The target is an NADPH-dependent FMN reductase-like domain-containing protein from Gammaproteobacteria. Its site spans helices and loops, and mixes aromatic and aliphatic side chains with charged ones.

The target sequence is: MKTAIILGTSRKNGNTSQLVDVFLQNTKADVFNLSDFIMSPFDYEHNNLSDDFLSLIDKVLNYEYIIFATPVYWYSMSAQMKIFFDRMSDLVMIEKERGRKLRGKFCALIATGYDNVPAECFEKPFVLSADYFGMLYKGMLYCSCPDTFSELDYNSKIVNFIKSA

The starting design, a minibinder of 69 residues, is: GYTPEQQREIAILQAQLRTVWAELAKLEPIAKAAEGKDDKLYAETRAKIAPLEEIQDTLLEKLFKVLHQ

This is the structural model for those sequences.
Amino acid sequence: MKTAIILGTSRKNGNTSQLVDVFLQNTKADVFNLSDFIMSPFDYEHNNLSDDFLSLIDKVLNYEYIIFATPVYWYSMSAQMKIFFDRMSDLVMIEKERGRKLRGKFCALIATGYDNVPAECFEKPFVLSADYFGMLYKGMLYCSCPDTFSELDYNSKIVNFIKSA
Amino acid sequence: GYTPEQQREIAILQAQLRTVWAELAKLEPIAKAAEGKDDKLYAETRAKIAPLEEIQDTLLEKLFKVLHQ
Repeated sequence: MKTAIILGTSRKNGNTSQLVDVFLQNTKADVFNLSDFIMSPFDYEHNNLSDDFLSLIDKVLNYEYIIFATPVYWYSMSAQMKIFFDRMSDLVMIEKERGRKLRGKFCALIATGYDNVPAECFEKPFVLSADYFGMLYKGMLYCSCPDTFSELDYNSKIVNFIKSA
Repeated sequence: GYTPEQQREIAILQAQLRTVWAELAKLEPIAKAAEGKDDKLYAETRAKIAPLEEIQDTLLEKLFKVLHQ
């Protein structure tokens, strides 16, 4: 299944990026790091359609499986990821043909954080957004990274996640 | 949070949307398979798809407005 990872983090070499690197050792996917795209917050007057949002969407629409990768920041997705999700409003309001193409695609969530389990409110926006666009949400891979990076913990969890997805 | 009336409206819109999507999922593969191979079947299938796409667009816009009060 052709897979895209949309990576939204404030750190280039943080725990989430390392989790994505280990994920790529176990399966083929193309990574779209949101830090590589110039994307401004959602604008009700749509004055920012010439930034990188639509070009990123056109690339991502070529994939059958879309994985969102973000650290847990204050019980929620990263700011970079939140801007991306807010901008998906453009796909409902004015770029409707692009929005229709999301229907039936698979999606999933990859996250890292300090807690053993993230607050329940962390995952729900992804589930509800997927349902809104008619995407098939497959679940979350969460890796707890309170102190020490452990590749063995990540690799084991990734293998199990890939098998269940 | 949403009022009980808003919650009911959201649920109704979501159910209607899922019904439209189920119909589109049946029709779209037929149109794709007929494209360039069976012009009559393609045209007949697209004629069924187009009004469903309009309904989908309307439902999504209504849902957007309720969700983003």

None of these binders has been made or assayed, so every structure and binding effect is computed rather than measured. Each trial makes one replacement in the parent, the best design so far, and is ranked against it.

What happens with F64I, in the binder's second helix, where Phe64 rests against the target's Ser89, Val92 and Met93? The replacement is predicted to diminish binding sharply, and the binder can no longer be placed reliably on the target. The shorter, branched isoleucine probably cannot cover the surface that the ring does.

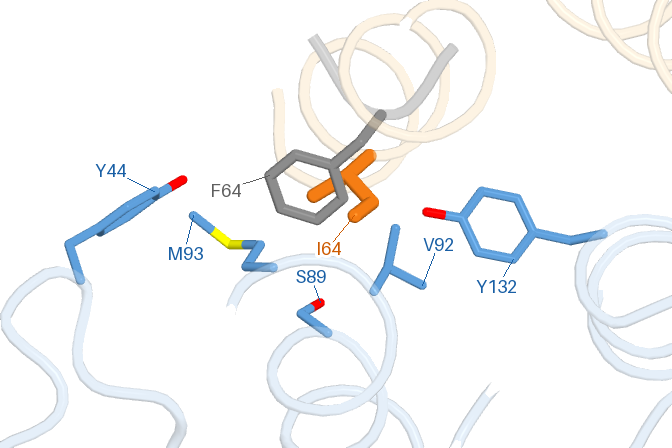
F64I near the target's Ser89, Val92 and Met93, with the old side chain gray, the new one orange and target residues blue. Dashes in these pictures mark polar contacts in a single prediction; the discussion ignores those that don't recur across predictions.

How about Q14H, in the first helix, where Gln14 only grazes the target's Asp131? The calculation disfavors it and yields no trustworthy complex. So faint a contact does not explain the loss.

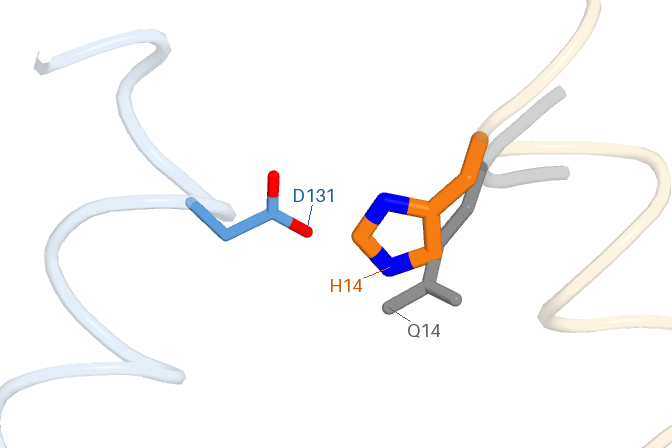
Q14H beside the target's Asp131.

The binder's Leu60 lies against the target's Tyr132 and hydrogen-bonds to it through its own backbone. What does L60Y do? It is strongly disfavored by the calculation, leaving the binding arrangement uncertain. A broad, rigid ring may be hard to fit where leucine sits.

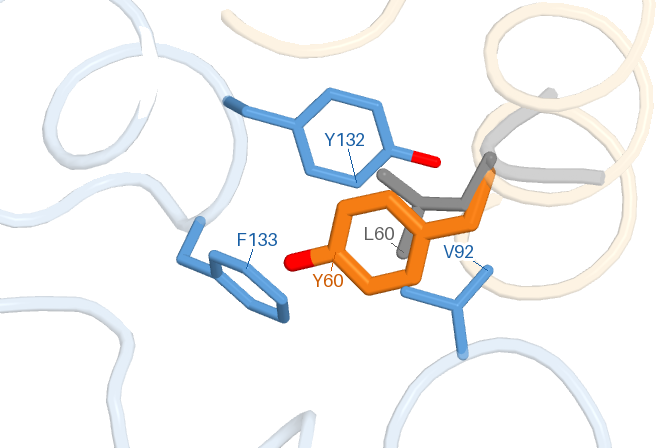
L60Y with the target's Val92, Tyr132 and Phe133.

What should we expect of E53I, given that Glu53 in the second helix leans on the target's Arg100 and forms a salt bridge with it? Predicted binding diminishes, and no dependable placement emerges. Isoleucine offers no negative charge, which presumably makes it a poorer neighbor for arginine.

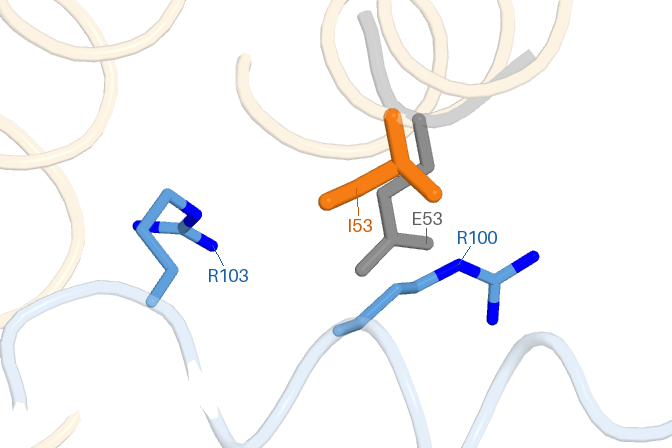
E53I near the target's Arg100 and Arg103.

Arg18, in the binder's first helix, has no lasting contact with the target. Does R18E matter? The calculation disfavors it heavily and cannot settle on a complex. No lost contact accounts for this, although the reversed charge may be repelled by the target's nearby Asp131.

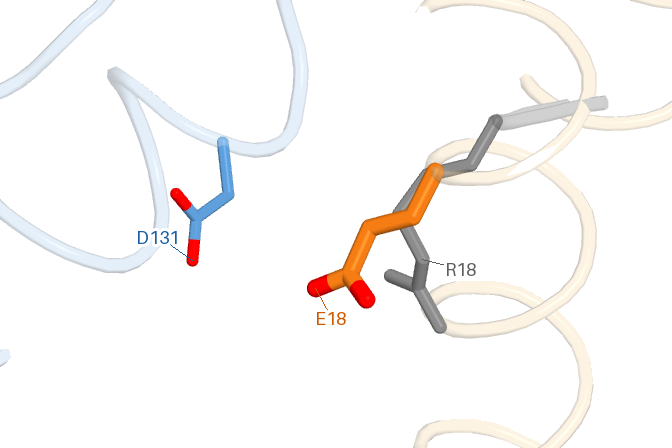
R18E and the target's Asp131.

What if L60Q puts a polar side chain where leucine meets the target's Tyr132? Predicted binding is about unchanged, so the starting design remains the parent. Gln60 keeps the backbone hydrogen bond and trades the packing for a hydrogen bond to the backbone of Tyr132, while the binder's Arg18 gains a salt bridge to the target's Asp131. The polar gains may simply offset the lost packing.

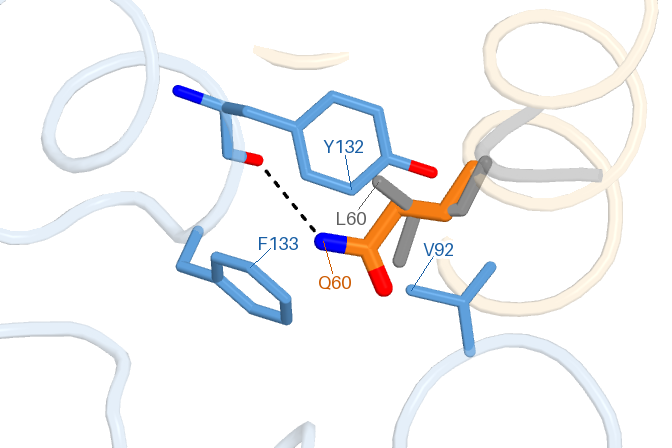
L60Q among the target's Val92, Tyr132 and Phe133.

Glu28, in the first helix, forms a salt bridge with the target's loop residue Arg103. What comes of shortening it by one methylene with E28D? This is predicted to boost binding, and the variant becomes the parent. Asp28 retains the bridge. Elsewhere, the binder's Lys32 and Glu53 gain salt bridges to the target's Glu64 and Arg103, respectively, and its Glu61 settles against the target's Lys96. The shorter acid may let neighboring charges pair more comfortably.

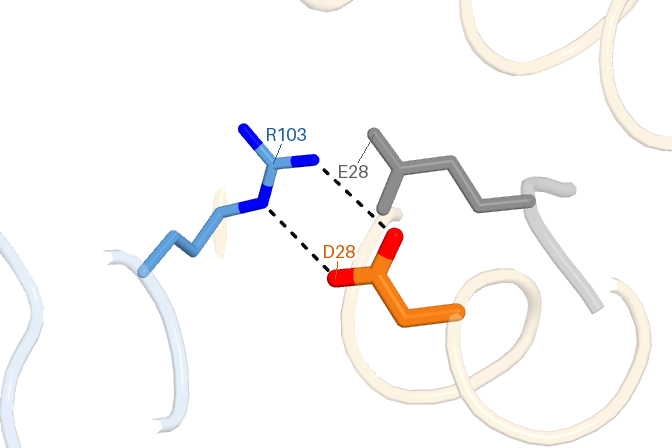
E28D beside the target's Arg103.

How does F64W fare, enlarging the ring that lies over the target's Ser89, Val92 and Met93? It is favored by the calculation and joins E28D in the parent. Trp64 keeps those contacts, reaches the target's loop residues Phe42 and Tyr44, and hydrogen-bonds to Ser89, though the binder's Glu61 stops packing against the target's Lys96. The indole's wider face and its NH donor probably suit this largely nonpolar patch with a serine in it.

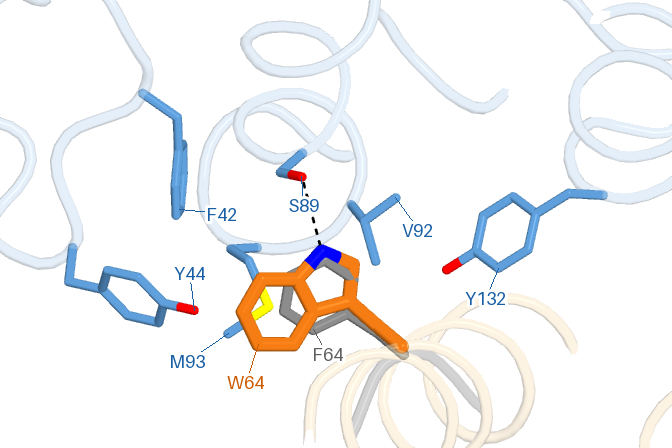
F64W with the target's Phe42, Tyr44, Ser89, Val92 and Met93.

The parent's Glu61 touches the target's Met93 and forms a salt bridge with its Lys96. What follows from E61K? Predicted binding diminishes greatly, with no credible bound structure. The likely cause is that two positive side chains would face each other where opposite charges had paired.

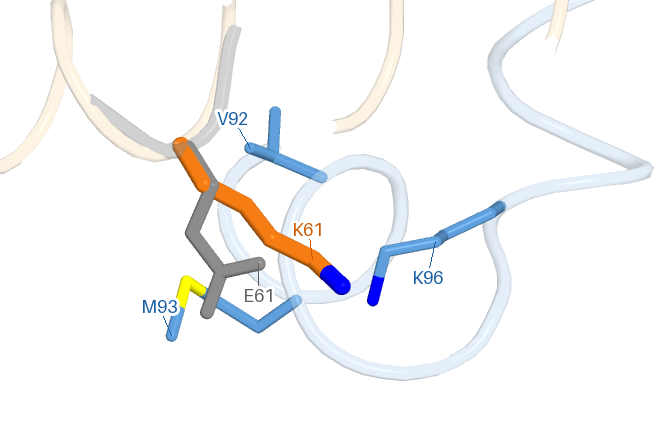
E61K, laid onto the parent's pose, near the target's Val92, Met93 and Lys96.

And W64S, where the binder's tryptophan spans the target patch from Phe42 and Tyr44 across to Met93? The calculation strongly disfavors it, and the binder's position becomes uncertain. Serine presumably leaves most of the patch uncovered. Together with isoleucine and phenylalanine, it suggests that this position rewards a large aromatic surface.

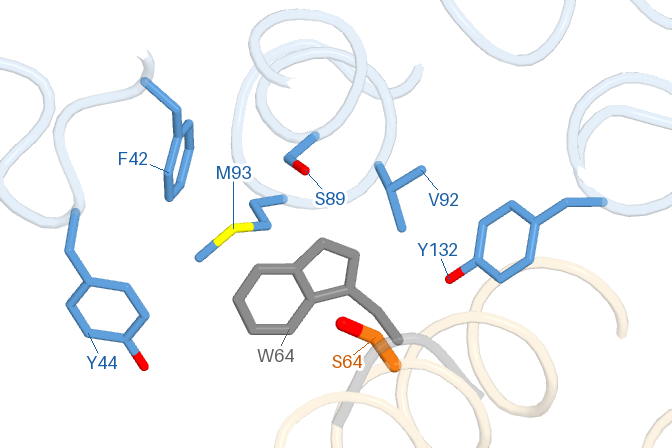
W64S with the target's Phe42, Tyr44, Ser89, Val92 and Met93.

What does D28L do at the position where the binder's aspartate pairs with the target's Arg103? It is predicted to diminish binding. Leu28 merely brushes the arginine, which also loses its salt bridge to the binder's Glu53 and its hydrogen bond to the binder's Gln56. An acid here seems to hold Arg103 where several partners can reach it.

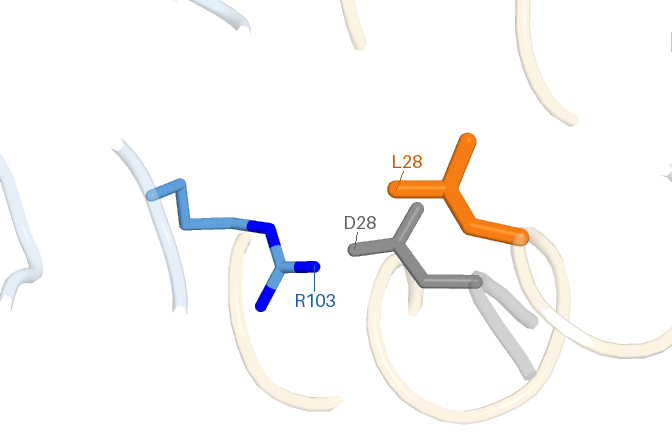
D28L beside the target's Arg103.

Trp21, in the first helix, nestles against the target's Arg103, Tyr132, Phe133 and Gly134. Which way does W21Y go? The replacement is predicted to boost binding and is carried forward with E28D and F64W. Tyr21 keeps the same neighbors and adds hydrogen bonds to the backbone of Tyr132 and Gly134. The binder's Leu17 now meets Tyr132 while its Leu67 no longer does, and its Glu53 loses the salt bridge to the target's Arg100. The advantage plausibly comes from a ring that still packs while its hydroxyl engages the target's backbone.

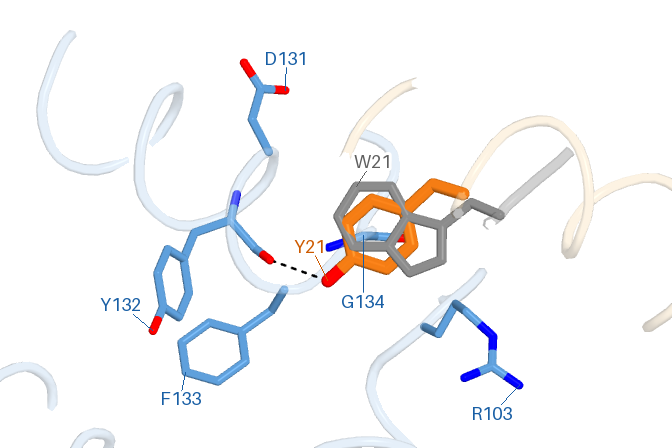
W21Y with the target's Arg103, Tyr132, Phe133 and Gly134.

How does L60Q behave in this parent, whose Leu60 still has its packing and backbone hydrogen bond with the target's Tyr132? Again the calculation sees little difference, and leucine stays. This time Gln60 keeps both contacts and adds a hydrogen bond to that tyrosine's backbone. The extra bond may only repay the cost of taking an amide out of water.

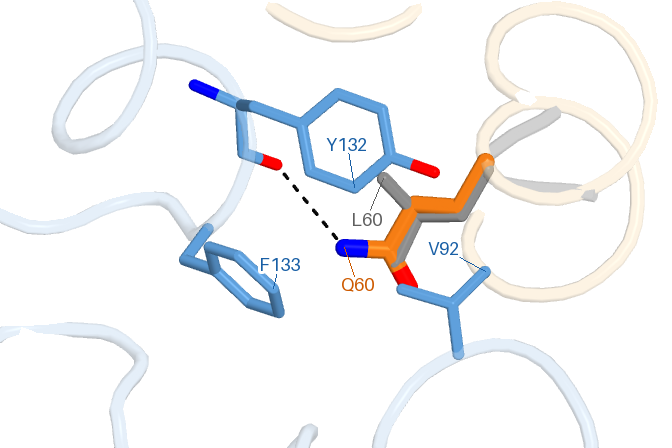
L60Q near the target's Val92, Tyr132 and Phe133.

What about E61L, which removes the acid that touches the target's Met93 and pairs with its Lys96? Predicted binding holds about level, and the parent is kept. Leu61 makes only glancing contact with the target's Val92 and Met93, while the binder's Glu53 regains its bridge to the target's Arg100. The Lys96 bridge thus appears dispensable, which suggests that E61K suffers mainly from the positive charge it adds.

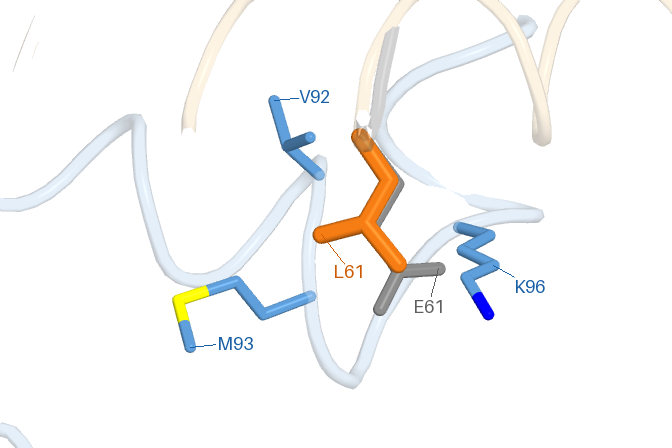
E61L with the target's Val92, Met93 and Lys96.

Val66, in the second helix, makes no persistent contact with the target. Does V66I matter? The calculation is essentially indifferent, so valine remains. Ile66 likewise stays clear of the target, which probably explains the result.

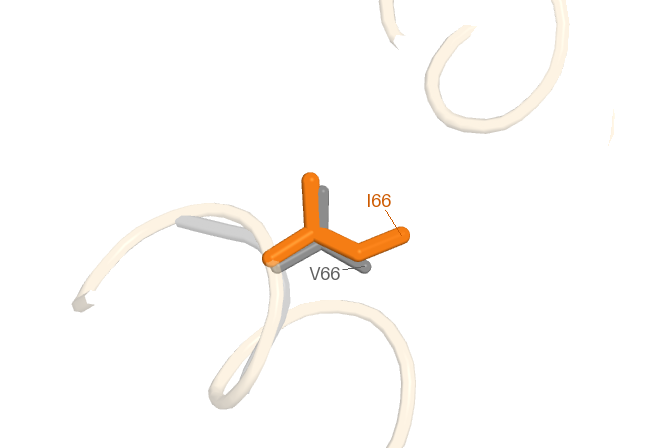
V66I, with no target residue close enough to be drawn.

What is the effect of Y21P, where the binder's tyrosine lies along the target's Arg103 and Phe133 and bonds to the backbone of Tyr132 and Gly134? Binding is predicted to diminish severely, and no reliable complex results. Proline has neither the aromatic ring shared by tyrosine and tryptophan nor a backbone NH, so it probably both removes packing and disturbs the helix.

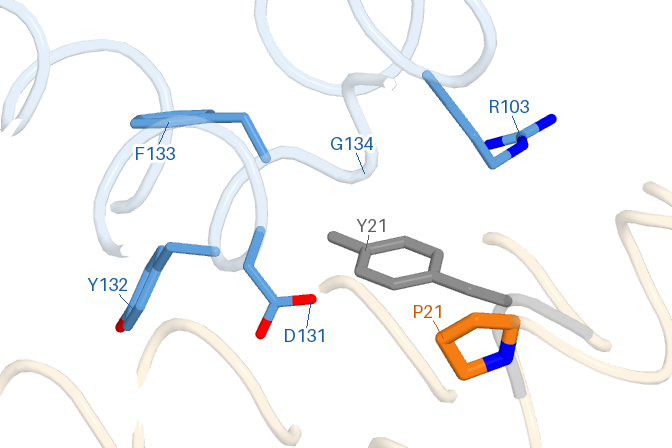
Y21P with the target's Arg103, Tyr132, Phe133 and Gly134.

Asp57, in the second helix, sits against the target's Lys96 and forms a salt bridge with its Arg100. How does D57W compare? It is heavily disfavored by the calculation. Trp57 touches a wider stretch of the target, covering Leu91, Val92, Lys96, Gly99 and Arg100, but the salt bridge is gone. Added contact apparently cannot substitute for a small acid between these basic side chains.

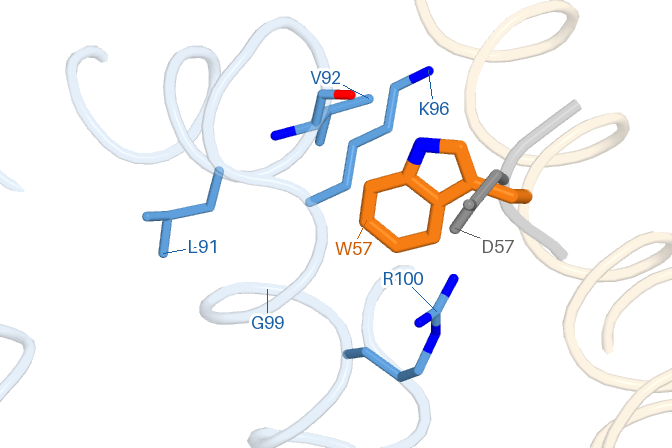
D57W among the target's Leu91, Val92, Lys96, Gly99 and Arg100.

What happens when L60R puts a long, charged side chain where leucine contacts the target's Tyr132? Predicted binding scarcely moves, and the replacement is not kept. Arg60 preserves the Tyr132 contacts, lies against the target's Phe133 and hydrogen-bonds to the backbone of Gly99 and Phe133. Meanwhile, the binder's Leu17 leaves Tyr132, its Tyr21 loses the bond to the target's Gly134, and its Glu53 regains the bridge to the target's Arg100. Gains and losses seem to cancel, and flexibility may be why arginine and glutamine are tolerated here while tyrosine is not.

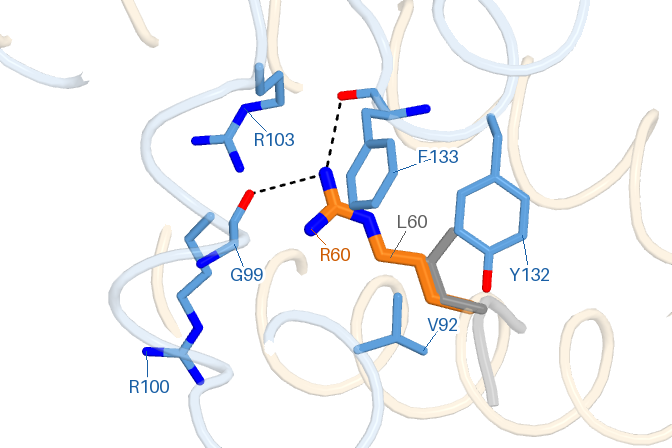
L60R with the target's Gly99, Tyr132 and Phe133.

The best design of the series is E28D/F64W/W21Y, which ranks far above the start in predicted binding and has a confidently modelled interface.

Its sequence is: GYTPEQQREIAILQAQLRTVYAELAKLDPIAKAAEGKDDKLYAETRAKIAPLEEIQDTLLEKLWKVLHQ

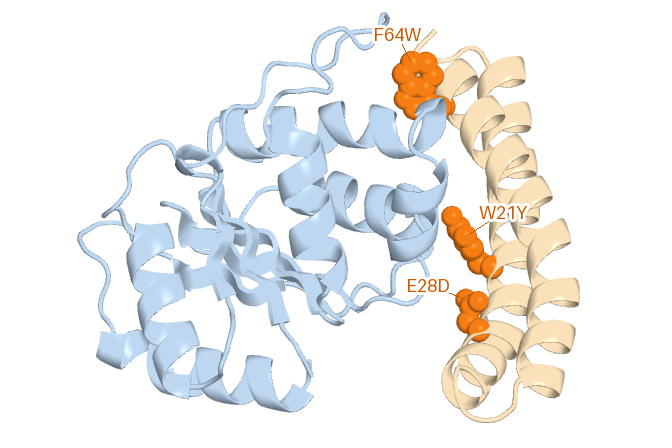
The whole final complex, with the target pale blue, the binder pale orange and the side chains of E28D/F64W/W21Y as orange spheres.

So what does this target want from a binder? The predictions favor two aromatic anchors. At binder position 64 they prefer tryptophan, which covers the target's Phe42, Tyr44, Val92 and Met93 and bonds to Ser89. At position 21 they prefer tyrosine, which combines packing with hydrogen bonds to the target's backbone at Tyr132 and Gly134.

They also favor acids facing the target's arginines: the binder's Asp28 and Glu53, joined by Gln56, around Arg103, and its Asp57 at Arg100. The binder's Leu17, Leu60 and Leu63 surround the target's Tyr132. Position 60 accepts glutamine or arginine, and position 61 accepts leucine, without a predicted gain.

The calculations argue against isoleucine or serine at binder position 64, proline at 21, tyrosine at 60, histidine at 14, charge reversal at 18 or 61, and hydrophobic side chains in place of the acids at 28, 53 and 57. Extra contacts alone do not ensure a predicted boost, and the favored replacements all preserve the old side chain's chemistry while adjusting its reach or hydrogen bonding.